Reshaping a minibinder, mutation by mutation

The target is a bacterial protein containing a calcium/calmodulin-dependent protein kinase II association domain.

Target sequence: MTKNDIEALFDEWNGALQSGDPAHVTALYERDAILLPTISNQVRHNHAEISDYFSDFLALGPWGRIDEANIRRFDGLAINSGIYTFQFNDGSSVQARFSFVYRWNGSRWMIIEHHSSRLPECGQPG

Starting binder sequence: DNTLEIDVSIRYDENAKDKALYIDIEFKLNGIEYFRSYRMEYDSKTKLYKNKFFSGIEIEELAKNVFKVTFRDKNGNVLELIYKLQ

The two are predicted to dock like this:
Amino acid sequence: MTKNDIEALFDEWNGALQSGDPAHVTALYERDAILLPTISNQVRHNHAEISDYFSDFLALGPWGRIDEANIRRFDGLAINSGIYTFQFNDGSSVQARFSFVYRWNGSRWMIIEHHSSRLPECGQPG
Amino acid sequence: DNTLEIDVSIRYDENAKDKALYIDIEFKLNGIEYFRSYRMEYDSKTKLYKNKFFSGIEIEELAKNVFKVTFRDKNGNVLELIYKLQ
Repeated sequence: MTKNDIEALFDEWNGALQSGDPAHVTALYERDAILLPTISNQVRHNHAEISDYFSDFLALGPWGRIDEANIRRFDGLAINSGIYTFQFNDGSSVQARFSFVYRWNGSRWMIIEHHSSRLPECGQPG
Repeated sequence: DNTLEIDVSIRYDENAKDKALYIDIEFKLNGIEYFRSYRMEYDSKTKLYKNKFFSGIEIEELAKNVFKVTFRDKNGNVLELIYKLQ
């Protein structure tokens, strides 16, 4: 069975994180995409601001994993919402609730909205 | 009469250091296509694969590549399926 093509976009994004180059990650976003990032209070409104965030985030050496994905597909638009876990080079991790909103541009899916927030409850369930 | 068709498939998490699966669930409802995926980690105490955050699905490996999937809803209804990988 082949992997869902919208779910595979996470793998592409996650692979871009591991490249160490913020430009590779930023290229997956539309020019005016909105990012509400996991470890910064500042909303990012364009490529310059998104790239700035990923310069800091990539310095931590993140590796991501989906814990739960919920994909809904509309004409030209797809939403993936769920929970993912990042592990970092220093051995720490963070879990977050996320939403990715993708729009088809005629050639590929582009991220137009990305919200990532830490889980509200303390610690890992048992 | 009105039934919701659901496609269920299981795949190994090839990148996991410990035993883990993904269960993929596809359905269409009110014209919208849904794809859901849960990462299921093996719990050696219960011998079941479970999701860390969602409790409505449990998976038991009955034999190599043969799985019993149990779905439980919030009303206590239970659905069990046998899934066999190639």

All structures and outcomes here are computed predictions, not laboratory measurements.

Does giving the binder phenylalanine in place of Glu33, isoleucine in place of Arg36, aspartate in place of Asn51 and leucine in place of Phe53 strengthen binding? No, predicted binding stays about the same. Position 51 loses its hydrogen bond to the backbone of target Asp67, and the smaller Leu53 keeps only target Ile83 among its partners, suggesting that these loop contacts are dispensable. The starting design remains the running best.

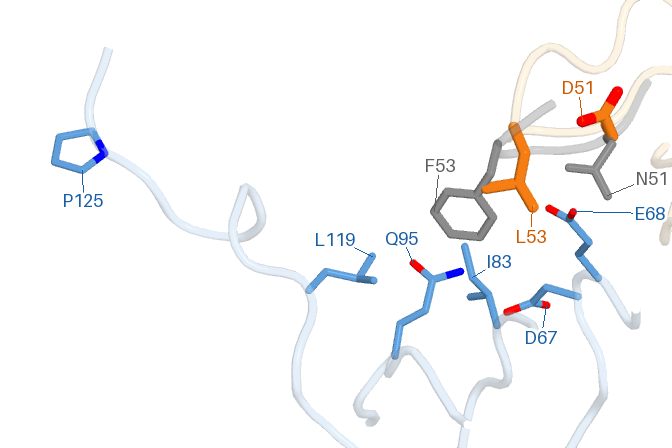
Leucine replaces Phe53 and aspartate replaces Asn51 near target Asp67 and Ile83, with old side chains gray, new ones orange and target residues blue. Throughout, dashed lines are the polar contacts of just the one model drawn; a bond that most other predictions lack is treated as absent in the text.

Is binding preserved, improved or reduced with glutamine in place of Arg11, phenylalanine in place of Tyr34, glutamate in place of Arg36 and glycine in place of Arg39? Reduced, in the prediction, so none is kept. Neutral Gln11 loses the salt bridge to target Glu7. Gly39 keeps its backbone hydrogen bond but has no side chain to rest against target Arg65 and Asp67.

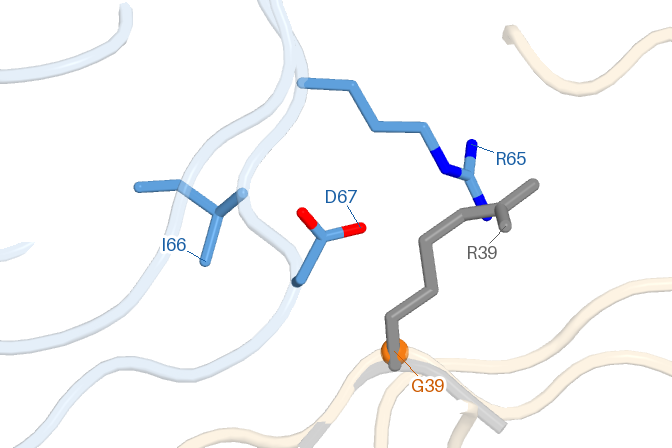
Glycine replaces Arg39 near target Arg65 and Asp67.

Can a candidate with tyrosine in place of Asp24, aspartate in place of Asn30, glutamine in place of Phe35 and histidine in place of Arg39 out-bind the running best? Yes, it is predicted to, and it becomes the running best. Asp24 puts a negative charge beside target Glu7, whereas Tyr24 hydrogen-bonds to it. His39 removes a positive charge beside target Arg65, which gains a salt bridge with binder Glu41. Relieved repulsion is a plausible cause, though no mutation is tested alone.

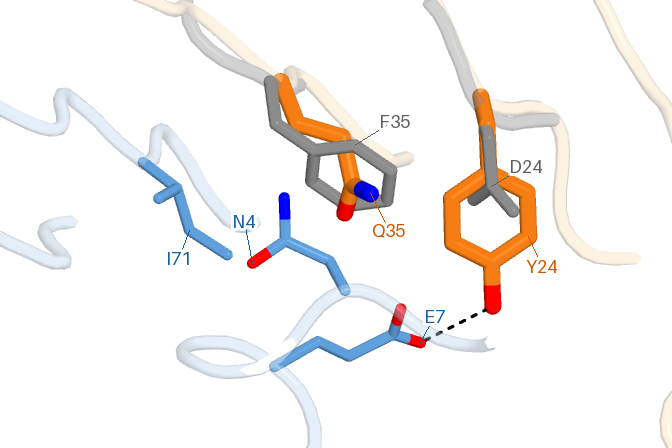
Glutamine replaces Phe35 and tyrosine replaces Asp24 near target Asn4, Glu7 and Ile71.

Would you expect phenylalanine in place of Arg11, methionine in place of Glu33, leucine in place of Tyr34 and tyrosine in place of His39 to loosen the binder's hold? Yes, the modelled hold loosens, and the candidate is dropped. Position 33 loses its backbone hydrogen bond with target Arg73, position 34 leaves target Arg72, and binder Tyr24 stops hydrogen-bonding to target Glu7.

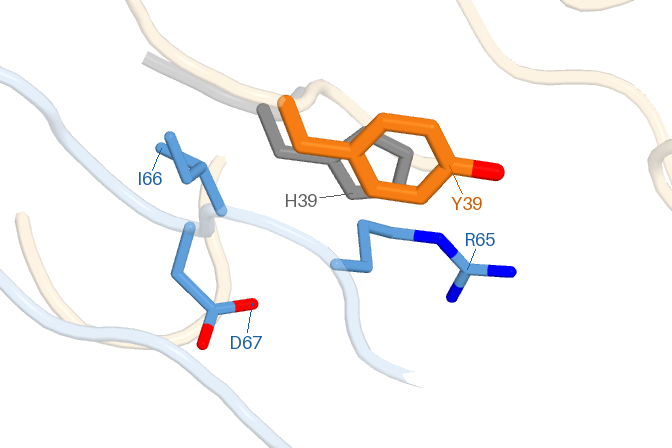
Tyrosine replaces His39 near target Arg65 and Asp67.

Do lysine in place of Asn2 and valine in place of Ile10 strengthen binding? No, computed binding is about level, and the running best stands. Neither position touches the target consistently, before or after.

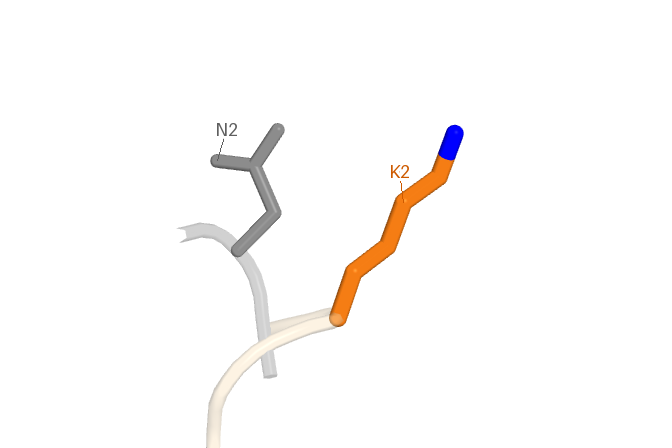
Lysine replaces Asn2, with the old binder overlaid on the new pose and no target residue nearby.

Is binding preserved, improved or reduced with lysine in place of Asn15 and asparagine in place of Arg36? Predicted binding is reduced, so both are discarded. Position 15 makes no lasting contact either way. Asn36 still lies against target Asn70 but loses arginine's hydrogen bond to it, which may explain the decline.

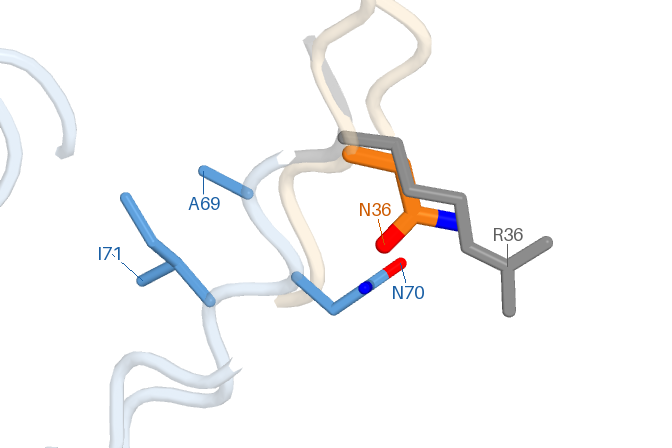
Asparagine replaces Arg36 near target Asn70.

Can a candidate with asparagine in place of Tyr38 and valine in place of Phe53 out-bind the running best? No, it falls far short in the prediction and is set aside. Asn38 gains a hydrogen bond to target Glu68, but Val53 loses the ring's contacts with target Asp67, Gln95 and Leu119. Binder Tyr22 also loses its hydrogen bond to the backbone of target Ile66. Leucine at 53 gives up the same packing in a candidate that ties, so that loss alone seems an insufficient explanation.

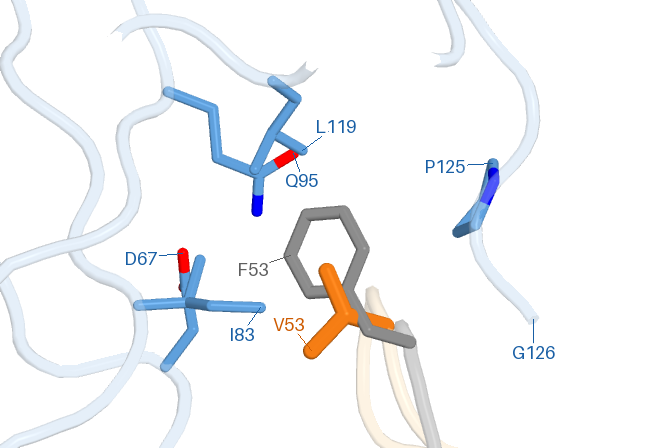
Valine replaces Phe53 near target Ile83, Gln95 and Leu119.

Would you expect glutamate in place of Asp7, proline in place of Ile32, phenylalanine in place of Tyr38 and alanine in place of Asn51 to loosen the binder's hold? Yes, the predicted hold loosens greatly, and none is kept. Ala51 loses the hydrogen bond to target Asp67. Pro32 still touches target Phe74, but proline generally suits strands poorly and may strain this one.

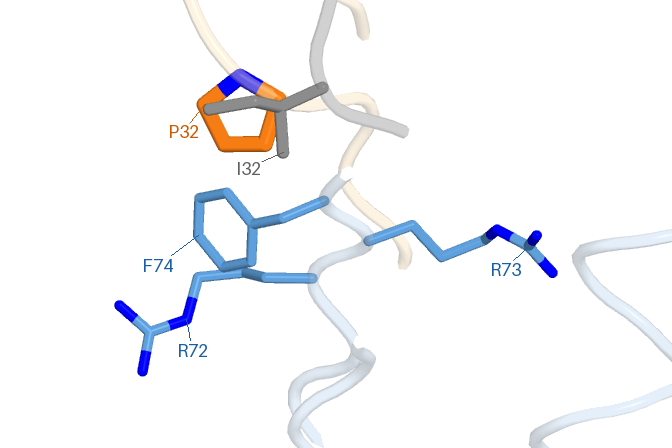
Proline replaces Ile32 near target Arg72 and Phe74.

Do tryptophan in place of Tyr24, leucine in place of Ile32 and aspartate in place of both Gln35 and Ser37 strengthen binding? No, computed binding gets much weaker, and the candidate is dropped. Trp24 packs more widely, and Asp35 forms a salt bridge with target Arg73. However, position 24 loses its hydrogen bond to target Glu7, Asp37 brings a probably repulsive charge beside that glutamate, and Leu32 leaves target Phe74.

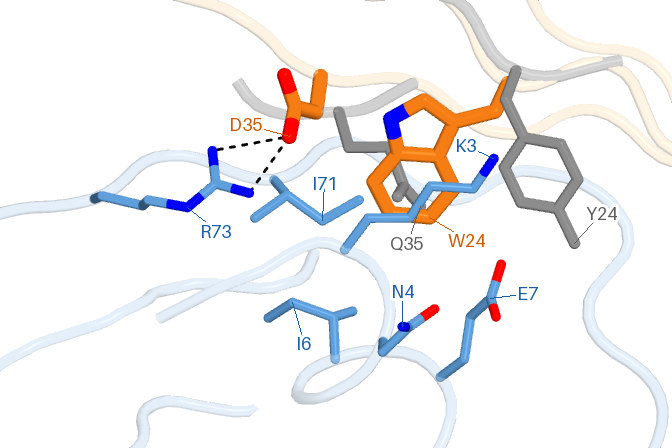
Aspartate replaces Gln35 and tryptophan replaces Tyr24 near target Glu7, Ile71 and Arg73.

Is binding preserved, improved or reduced with glutamine in place of Glu33 and tyrosine in place of Phe54? Reduced, as modelled, so the running best stands. Gln33 keeps its contacts with target Arg73, and position 54 stays off the target. Binder Tyr22 loses its bond to target Ile66, for no obvious reason.

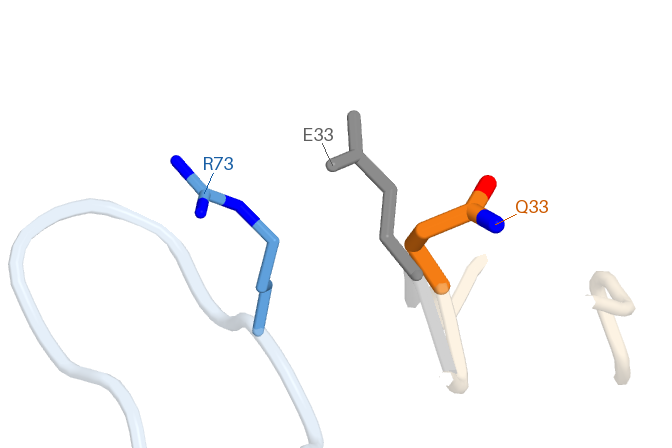
Glutamine replaces Glu33 near target Arg73.

Can a candidate with tyrosine in place of Glu33, glutamate in place of Gln35, proline in place of Glu41 and valine in place of Phe53 out-bind the running best? No, it is predicted to fall far short and is discarded. Glu35 sets a like charge near target Glu7, Pro41 forfeits the salt bridge to target Arg65, and Val53 reaches only target Ile83. Their effects cannot be separated.

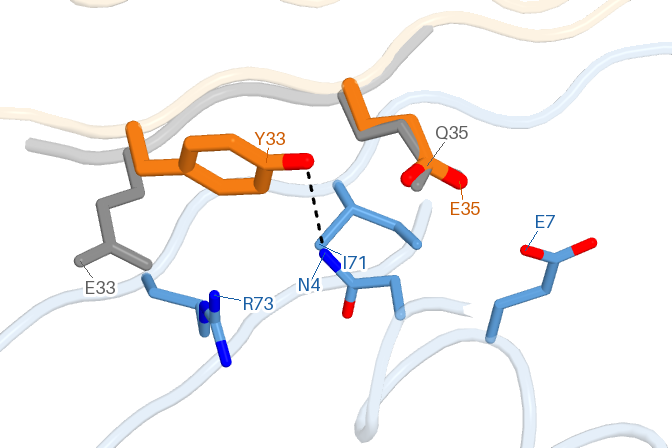
Glutamate replaces Gln35 and tyrosine replaces Glu33 near target Glu7 and Arg73.

Would you expect valine in place of Ile10, aspartate in place of Tyr24, threonine in place of Ser37 and tyrosine in place of Phe54 to loosen the hold? Yes, the computed hold loosens sharply, and none is kept. The binder's placement is too uncertain to read contacts from, though Asp24 may restore repulsion with target Glu7.

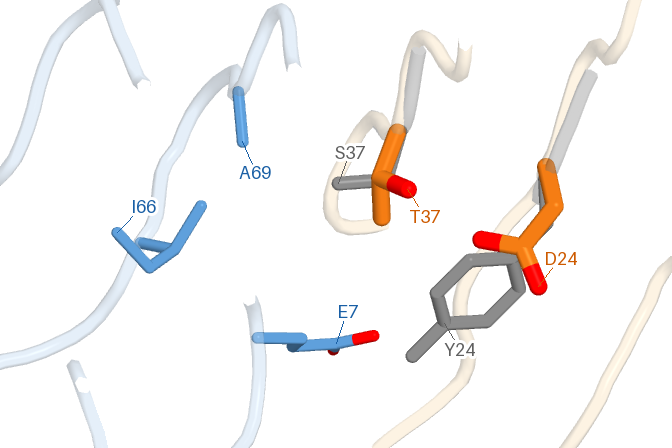
Threonine replaces Ser37 and aspartate replaces Tyr24, shown with target Glu7 and Ala69.

Do lysine in place of Thr3, isoleucine in place of Leu4, valine in place of Gln35 and threonine in place of Ser37 strengthen binding? No, predicted binding weakens, and the candidate is set aside. Val35 and Thr37 keep their backbone bonds, but Val35 no longer reaches target Asn4. Binder Tyr22 and Tyr24 lose their hydrogen bonds to the target, perhaps disturbed by the new branched side chains.

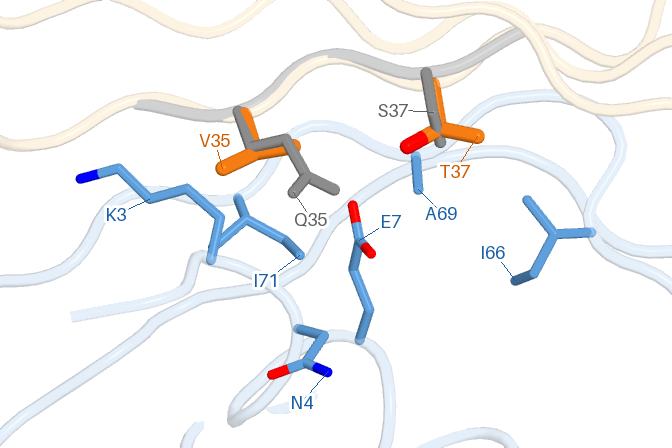
Valine replaces Gln35 and threonine replaces Ser37 near target Asn4, Ala69 and Ile71.

Is binding preserved, improved or reduced with alanine in place of Ser9, arginine in place of Glu33, phenylalanine in place of Tyr34 and glutamine in place of Asn51? Greatly reduced, in the prediction, so all are dropped. Arg33 loses the backbone bond with target Arg73, possibly through charge repulsion, although neutral methionine loses it too. Binder Ile32 also leaves target Phe74.

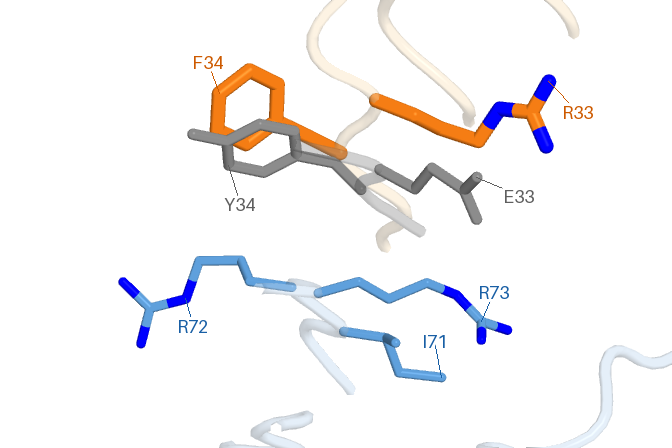
Arginine replaces Glu33 and phenylalanine replaces Tyr34 near target Arg72 and Arg73.

Can a candidate with aspartate in place of His39 and glutamate in place of Lys52 out-bind the running best? No, its modelled binding is far weaker, and it is discarded. Asp39 loses contact with target Arg65 and puts a negative charge beside target Asp67. This probably outweighs the new hydrogen bond from Glu52 to target Gln95.

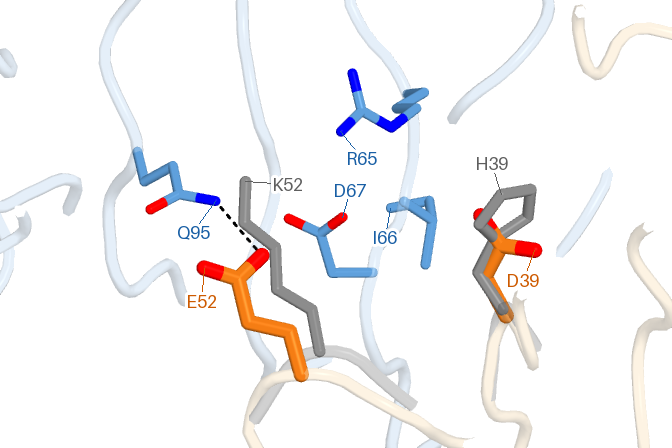
Aspartate replaces His39 and glutamate replaces Lys52 near target Arg65, Asp67 and Gln95.

Would you expect histidine in place of Arg36 and lysine in place of Phe53 to loosen the hold? No, the predicted hold tightens, and both mutations are kept. His36 retains the hydrogen bond to target Asn70, while Lys53 only grazes target Ile83, Gln95 and Leu119, where phenylalanine packs. These contacts do not explain the gain.

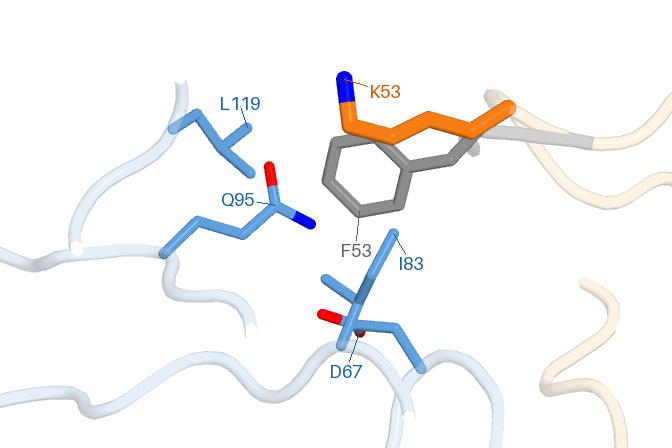
Lysine replaces Phe53 near target Ile83, Gln95 and Leu119.

This candidate is the best overall. It carries Tyr24, Asp30, Gln35, His36, His39 and Lys53, has a confidently modelled interface, and is predicted to bind far better than the start.

Final binder sequence: DNTLEIDVSIRYDENAKDKALYIYIEFKLDGIEYQHSYHMEYDSKTKLYKNKKFSGIEIEELAKNVFKVTFRDKNGNVLELIYKLQ

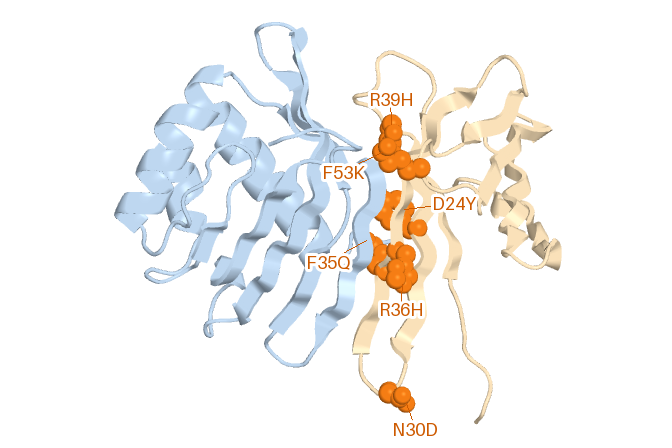
The final complex shows the target in pale blue, the binder in pale orange and side chains changed from the start as orange spheres.

The predictions favor a binder strand whose positions 33, 35, 37 and 39 pair backbone to backbone with target Arg73, Ile71, Ala69 and Asp67. Alongside, binder Ile32 and Tyr34 supply bulky side chains against target Phe74 and Arg72, position 36 appears to need a hydrogen bond to target Asn70, and binder Tyr22 bonds to the backbone of target Ile66.

Around target Glu7, the favored binder offers Tyr24 as a hydrogen-bond donor, Arg11 as an opposite charge, and neutral polar Gln35 and Ser37. Near target Arg65 and Asp67, it offers largely neutral His39 and salt-bridging Glu41. Binder position 53 needs no aromatic ring.

The predictions disfavor acidic side chains at binder positions 24, 35, 37 and 39, proline in the pairing strand, valine at 53, and anything that unpairs position 33. Because the mutations come in groups, each of these preferences remains an inference.